# Shaping a minibinder for a LytTR-type domain

The target is an HTH LytTR-type domain-containing protein from Chitinophaga caeni, or possibly one domain of it. The binding site spans several strands, their connecting loops and nearby helical residues, mixing hydrophobic side chains with polar and charged ones.

Target sequence: MVERAHVRTGATGTVPPTAHPDIVLITRHYYVVIENIAYFYRDGNNVFIRLITSEDYILNQSLDAIEPRLDKRYFSRVPRYMIANHDAINAYHPLKQGKLGLTLRPEYREPVYVSKPTARKFKQWFEV

Starting binder, 92 residues: MKVFELDNPPYTKEELAKIEKALKEGRISEEEVKEIFEIFKKYKHLNGLVIKKKSDGKWKAWLEPNEKAGAKEADTLEEALEILEKLAKENQ

The predicted pose of the binder on its target:
Amino acid sequence: MVERAHVRTGATGTVPPTAHPDIVLITRHYYVVIENIAYFYRDGNNVFIRLITSEDYILNQSLDAIEPRLDKRYFSRVPRYMIANHDAINAYHPLKQGKLGLTLRPEYREPVYVSKPTARKFKQWFEV
Amino acid sequence: MKVFELDNPPYTKEELAKIEKALKEGRISEEEVKEIFEIFKKYKHLNGLVIKKKSDGKWKAWLEPNEKAGAKEADTLEEALEILEKLAKENQ
């Protein structure tokens, strides 16, 4: 899991600060409770899972790999870079050119849109 | 309660940054991290296994939430991994 890290050693070495209470805490769970998932999103080369608590975790799976593993009644791909839990979508509103704007919980850092070609299907899914 | 299973431990950006910093500063080695993750993968269906490398180079291992009551100290990573594996077997 730890990628791109470099360990540097030289003739004099790096002396760690003596005031550190503890150096490394390593713990993890290989699952999350589905009801705690707000949405999955891609940011650059990484996919993240965001919980209803606003915590982000990094995943090694693509959105395309994640999507078929989710119950489509509760999760929808809603733009290409995001798969959202129905319960994480607070509201939608019409925008220009037939797009929809979404309001998410937790709020995403950028405006989130549903494209015109998918807007009808999104409304049918969301309003069930 | 339904779960979504992961292929990797779900670290936050902050947790990954701390691990990466410790690696860069030589406070933990890539080999040590790999050994720990092999144990975590072996027991991936059990939540709450924890290992800590302390500033004095010793280790501590426990099963959440019982750090205070159940944590065991070890002089080496090998001993710490034995503690983790014992805890995991006892709590599967």
């Amino acid at each position: 899991m730890v990628e791109r890290a470099h360990v540097r050693t030289g003739a004099t070495g790096t002396v760690p600060p003596t005031a550190h209470p503890d150096i490394v805490l390593i713990t993890r769970h290989y699952y999350v409770v589905i009801e705690n998932i707000a949405y999955f999103y891609r940011d650059g080369n990484n996919v993240f899972i965001r919980l209803i608590t606003s915590e982000d975790y990094i995943l090694n799976q693509s959105l395309d790999a994640i999507e078929p593993r989710l119950d489509k009644r509760y999760f929808s791909r809603v733009p290409r870079y995001m798969i959202a839990n129905h319960d994480a979508i607070n509201a939608y509103h019409p925008l220009k050119q037939g797009k929809l704007g979404l309001t998410l919980r937790p709020e995403y850092r950028e405006p989130v849109y549903v494209s015109k070609p998918t807007a009808r299907k999104f409304k049918q899914w969301f309003e069930v | 309660m339904k779960v979504f299973e992961l292929d990797n431990p779900p670290y936050t950006k902050e947790e990954l940054a701390k691990i990466e910093k410790a690696l860069k500063e030589g406070r933990i080695s890539e080999e040590e991290v790999k050994e720990i993750f092999e144990i975590f993968k072996k027991y991936k269906h059990l939540n709450g296994l924890v290992i800590k490398k302390k500033s004095d180079g010793k280790w501590k291992a426990w099963l959440e939430p019982n750090e205070k009551a159940g944590a065991k100290e070890a002089d080496t990573l090998e001993e710490a991994l034995e503690i983790l594996e014992k805890l995991a077997k006892e709590n599967q």

All structures and binding effects described here come from computation, and none is an experimental measurement.

In the starting model, the binder's first strand forms backbone hydrogen bonds around target V32, the loop after it reaches target I58, and its second strand runs along target I23 to T27. Each step makes one or more replacements in the parent sequence, meaning the best design so far. Only a variant that ranks better is carried forward.

## The binder's strands and their surroundings

What happens when the binder gains acidic side chains through K24E and N47D? The ranking stays about the same. Position 24, in the first helix, has no lasting target contact in either form. Loop residue N47 rests against target H29 and Y31, whereas D47 loses Y31 and adds hydrogen bonding to H29, possibly an even trade.

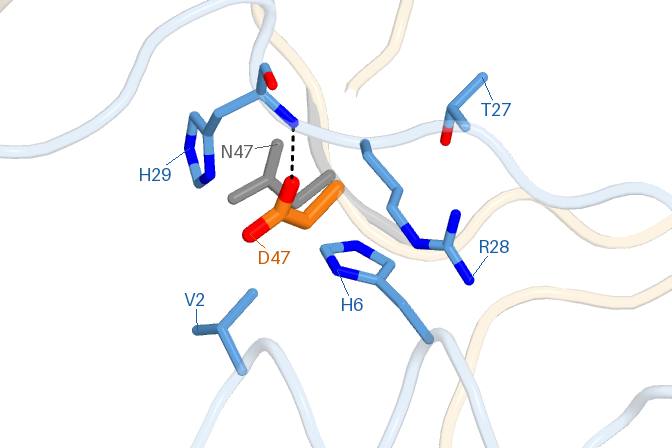
N47D near target T27, R28 and H29, with the old binder laid onto the new pose, the old side chain gray, the new one orange and target residues blue. These views use one predicted model apiece and draw its polar contacts as dashes; the text counts only contacts that most of the models share.

How does the binder fare with L6N and L23Y? Predicted affinity decreases. Loop residue L6 lies against target Y30, Y31 and L59, while helical L23 touches target V7. The variant cannot be placed reliably. A polar asparagine may suit that hydrophobic patch poorly, but the tyrosine could also be responsible.

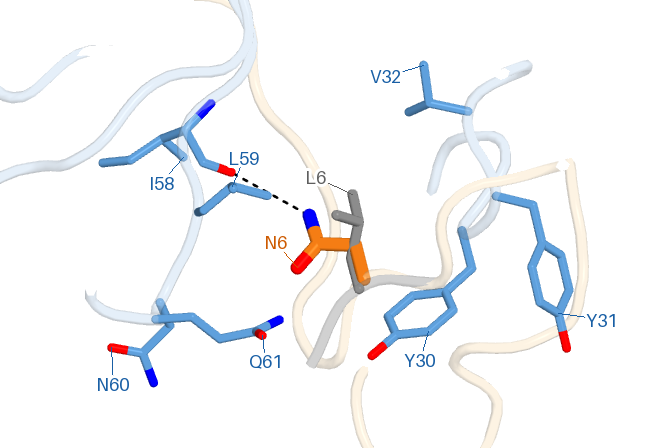
L6N beside target Y30, Y31, V32 and L59.

What does I51W do in the second strand? The calculation disfavors it. Binder I51 pairs its backbone with target I26, and with tryptophan no dependable binding arrangement emerges. The large double ring may be hard to accommodate beside the paired strands.

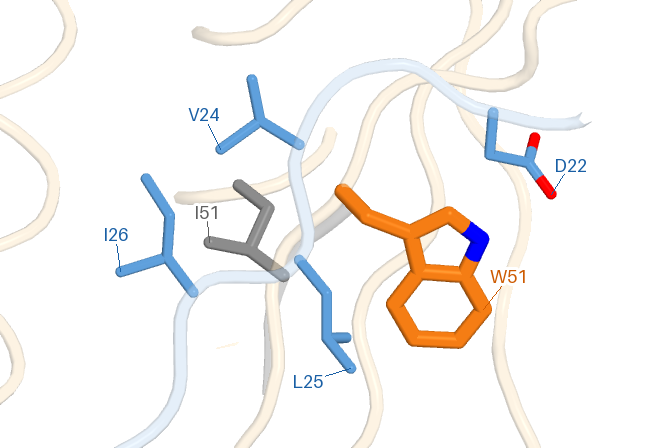
I51W near target V24, L25 and I26, with the variant laid onto the earlier pose.

In the first strand, what follows from F4I? The design ranks worse. Binder F4 makes a backbone hydrogen bond with target V32 and nestles among target F40, I66, R69 and L70. The variant's placement is uncertain, but a shorter, branched side chain probably fills this pocket less well than a flat ring.

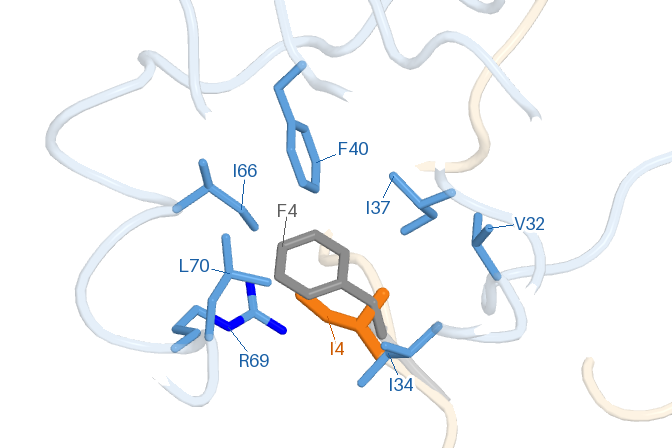
F4I among target V32, F40, I66, R69 and L70.

And F4Y, at the same position? This variant is less likely to bind, by the model, and its contacts are unresolved. Tyrosine keeps the ring but adds a hydroxyl, which may lack room or a hydrogen-bond partner in the largely hydrophobic pocket.

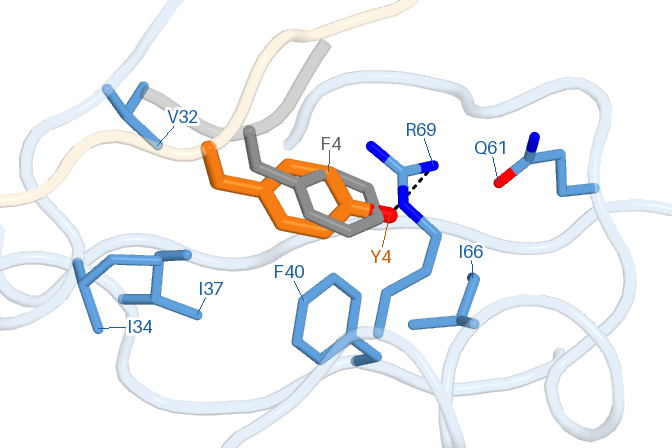
F4Y among target V32, F40, I66 and R69.

Does removing a charge from the first helix with E25Q matter? Predicted affinity is essentially unchanged. Neither side chain holds a target contact. Elsewhere, binder R27 gains a hydrogen bond to the backbone of target P21 and binder F37 meets target L25, yet these additions bring no clear benefit.

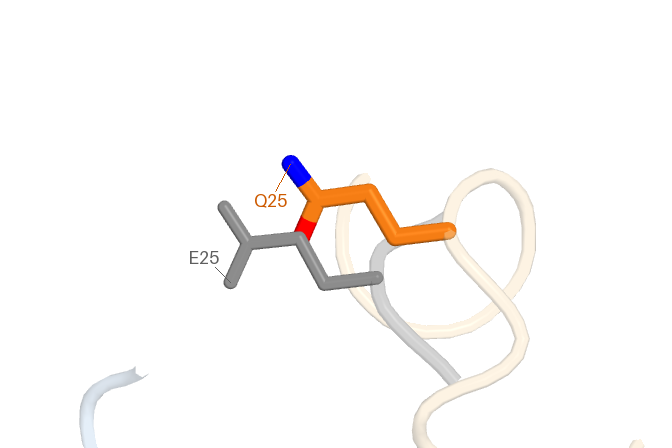
E25Q, with no target residue close enough to be drawn.

## The binder's long loop and second strand

What comes of removing a hydroxyl with Y11F? Predicted affinity increases, and F11 enters the parent sequence. This loop residue keeps its backbone hydrogen bond with target I58, but its ring moves from target R28 to L25, a natural partner for a nonpolar group. The binder also shifts, and its K13 forms a salt bridge with target D43 while approaching the like-charged target R109. The gain may reflect this wider rearrangement.

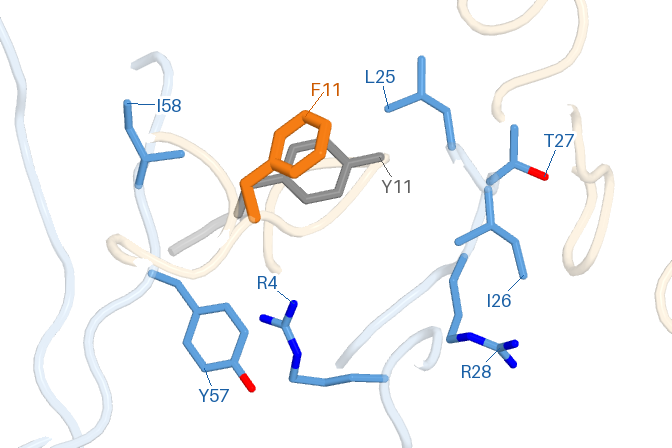
Y11F near target L25, R28, Y57 and I58.

How does this parent sequence respond to L49Y? It ranks far worse. Binder L49, in the second strand, holds target T27 through backbone hydrogen bonding and packing. The model finds no convincing complex for the variant, so the contacts leave the size of the loss unexplained.

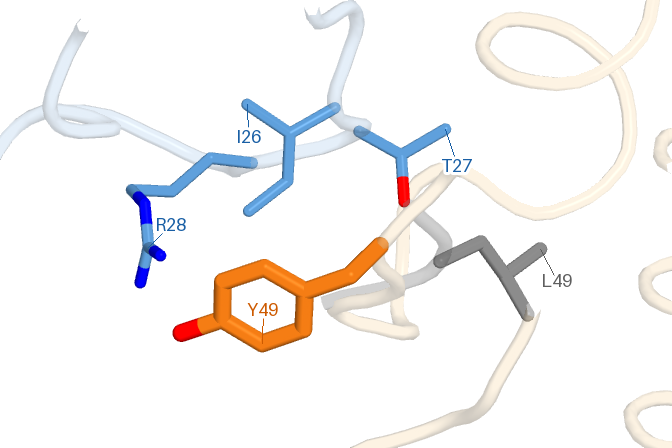
L49Y near target I26, T27 and R28, with the variant laid onto the earlier pose.

What if D7E lengthens an acidic side chain in the loop? The replacement is computed to be unfavorable. Binder D7 only grazes target Q61, and the glutamate variant has no well-defined placement. So light a contact offers little explanation, although aspartate might help shape the loop.

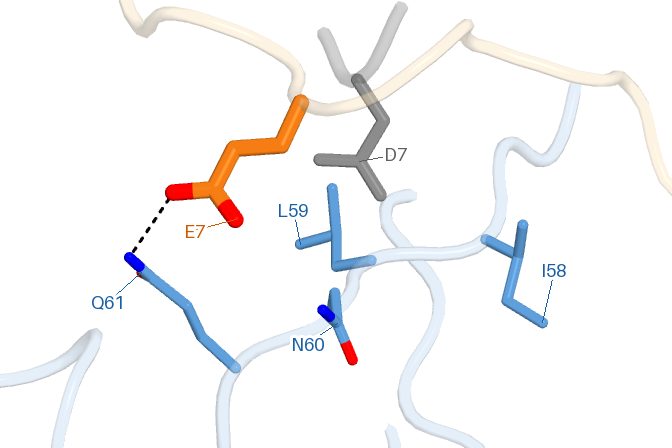
D7E beside target L59, N60 and Q61.

What is the effect of F11I together with K54T? The calculation favors the pair, and both join the parent sequence. Binder I11 retains the backbone bond to target I58 but gives up the ring's contact with target L25. In the second strand, T54 touches target D22 as the lysine did. Binder K13 gains a hydrogen bond to target Y41, which may contribute, though neither replacement can be credited alone.

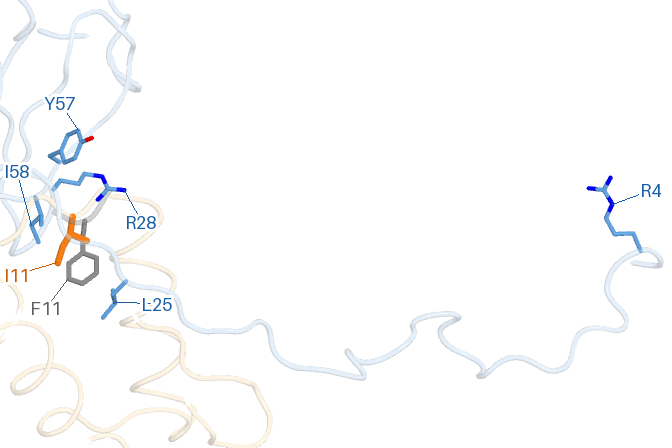
F11I near target L25, R28, Y57 and I58.

## Around target Y30 and the F40 pocket

How does an aromatic ring fare at loop position 44, with K44F? Predicted affinity decreases sharply. Binder K44 leans on target Y30, and the variant yields no trustworthy arrangement. Phenylalanine could in principle pack against tyrosine, but lysine's flexibility and water-friendly tip may fit this spot better.

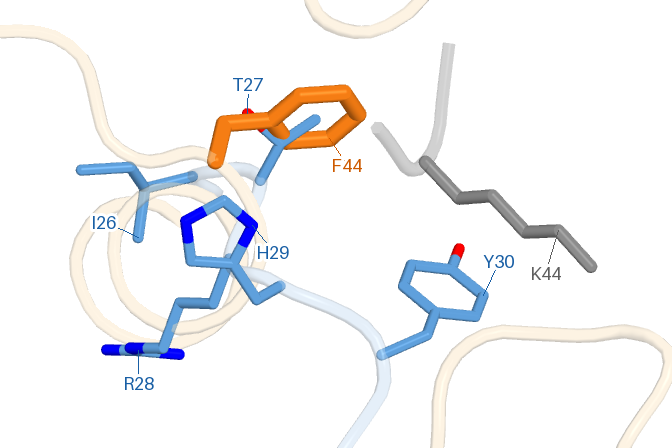
K44F near target H29 and Y30, with the variant laid onto the earlier pose.

What happens with F4N in the first strand? The design is far less likely to bind, by the model. In this parent sequence, F4 contacts target I37, F40, I49, I66, R69 and L70. The variant's contacts cannot be assigned, but a small polar amide would probably leave much of that pocket empty.

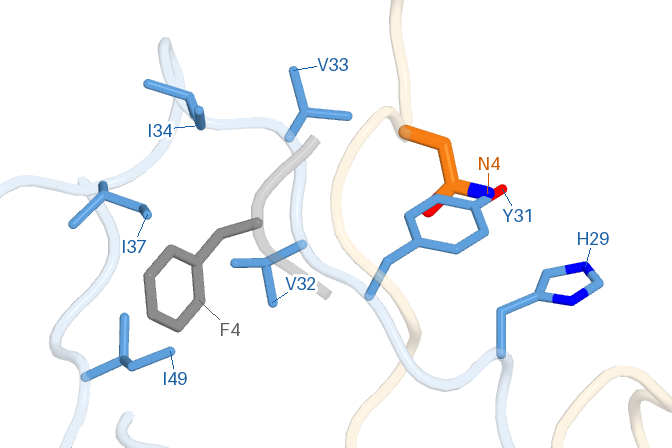
F4N near target V32, I34, I37 and I49, with the variant laid onto the earlier pose.

Does I51F alter the picture in the second strand? It ranks about level and is not kept. Both residues pair their backbone with target L25. Binder V3 and L6 gain packing against target V32, while binder N8 loses hydrogen bonds to target I58 and N60. A ring is thus tolerated here, and tryptophan's earlier loss may reflect its greater size or the different parent sequence.

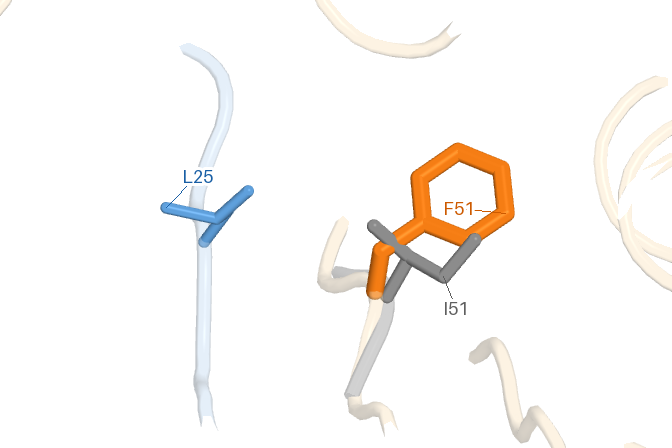
I51F beside target L25, with the old binder laid onto the new pose.

What do D7H and P9I do to the long loop? Together they are strongly disfavored by the calculation. Binder D7 now hydrogen-bonds to target Q61, and binder P9 sits against target Y30. No reliable complex emerges for the variant. Losing the aspartate's bond, the proline's rigidity or both could unsettle the loop.

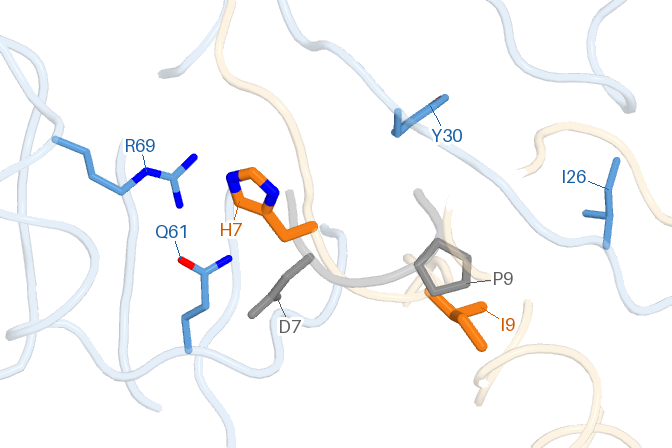
D7H and P9I with target I26, Y30, Q61 and R69.

How does the pocket receive F4E? The replacement is computed to be highly unfavorable. The phenylalanine's extensive packing gives way to an uncertain placement. Although target R69 offers a positive charge nearby, burying a carboxylate among hydrophobic residues probably costs more than a salt bridge could repay.

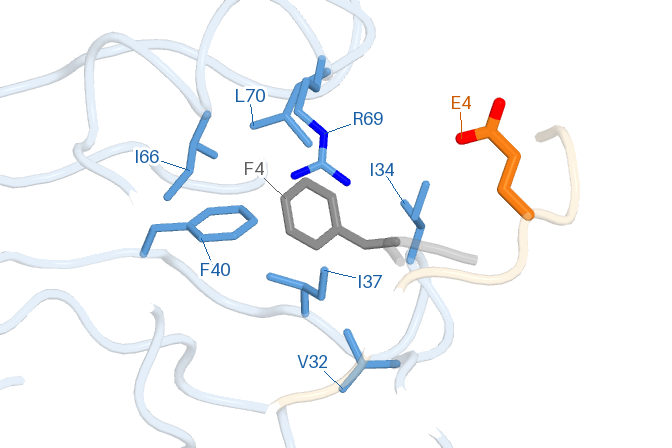
F4E near target F40, I66, R69 and L70, with the variant laid onto the earlier pose.

## Target T27 to V32 and the binder's supporting helix

What does L49Y do in a parent sequence carrying I11 and T54? Predicted affinity increases greatly, and Y49 is carried forward. Tyrosine keeps the same contacts with target T27 as leucine. Elsewhere, binder V3 gains target V32 and binder F4 gains target L59, while binder N8 loses its bonds to target I58 and N60. Similar shifts accompany the neutral I51F, so they hardly explain the gain. Since L49Y ranks far worse before F11I and K54T, its value evidently depends on one or both.

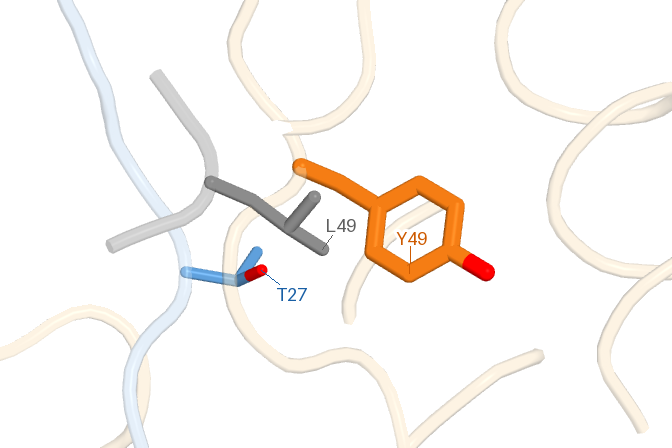
L49Y beside target T27.

What about L6M, just after the first strand? The design ranks worse. Methionine preserves the backbone bond and packing with target Y30, but exchanges target V32, I49 and Y57 for L59. Branched leucine seems to fit this hydrophobic cluster better than a flexible, unbranched chain.

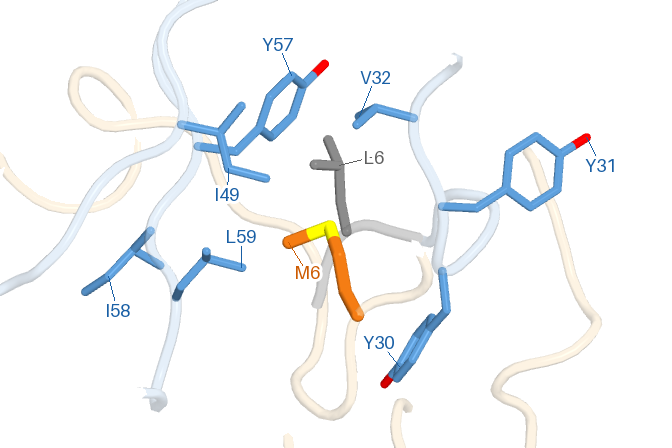
L6M among target Y30, V32, I49, Y57 and L59.

Does L87I, in the third helix, make a difference? The calculation disfavors it. Neither residue has a persistent target contact, so the interface supplies no explanation. Isoleucine branches close to the backbone and may suit the helix or its packing less well.

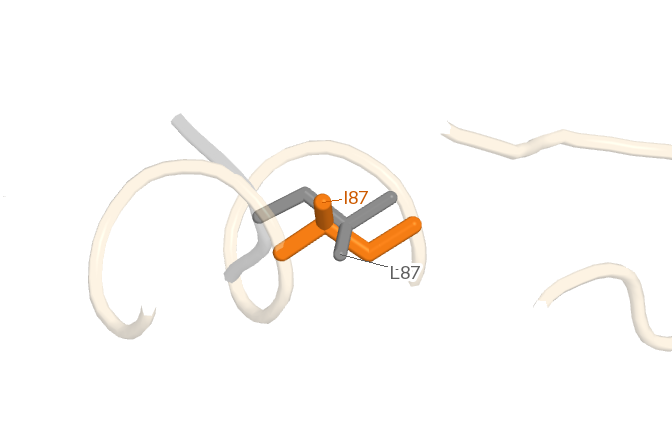
L87I, with the old binder laid onto the new pose and no target residue close enough to be drawn.

How do N47S and A88L fare together? The variant is less likely to bind, by the model. Binder N47 touches target H29 and hydrogen-bonds to its backbone, whereas S47 touches target R28 instead. Binder T54 also loses target D22. Serine may be too short to hold H29, but the bulkier L88, which like A88 stays off the target, could disturb the third helix.

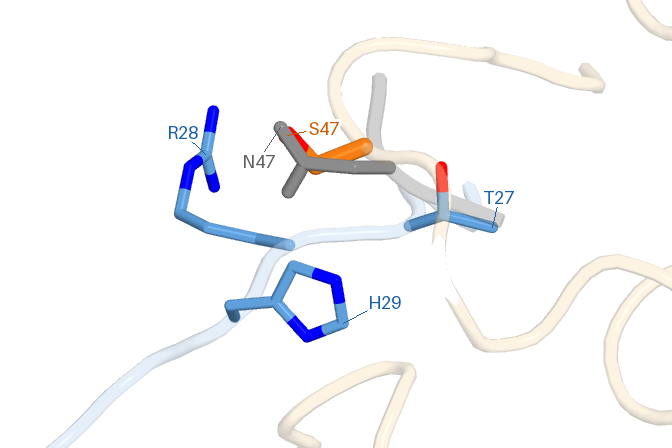
N47S near target T27, R28 and H29.

## The whole interface

The best design carries Y11I (reached through F11), L49Y and K54T. It ranks far better than the start, and its interface is predicted with confidence.

Final sequence: MKVFELDNPPITKEELAKIEKALKEGRISEEEVKEIFEIFKKYKHLNGYVIKKTSDGKWKAWLEPNEKAGAKEADTLEEALEILEKLAKENQ

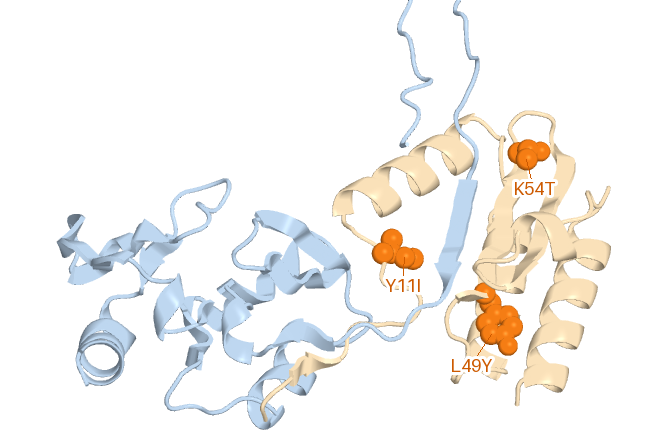
The final complex, with the target pale blue, the binder pale orange and side chains that differ from the start as orange spheres.

The predictions favor a binder that pairs its backbone with the target in several places: binder K2, F4 and L6 with target I34, V32 and Y30; binder I11 and K13 with target I58 and D56; and binder Y49, I51 and K53 with target T27, L25 and I23.

Among side chains, they favor phenylalanine at position 4, in the pocket around target F40 and I66, over every alternative tried, and leucine at position 6 against target V32, I49 and Y57. A nonpolar residue suits position 11, with binder K13 reaching target Y41 and D43. Tyrosine at 49 is favored in the company of I11 and T54, so these are best kept together. Position 51 accepts isoleucine or phenylalanine, while 7 prefers aspartate and 44 lysine. Paired replacements suggest, less firmly, keeping proline at 9 and asparagine or aspartate at 47.

The calculations argue against polar or charged groups in the position 4 pocket, methionine at 6, phenylalanine at 44 and tryptophan at 51. They also caution against treating conservative replacements such as D7E or L87I as harmless merely because they lie at the edge of the interface or outside it.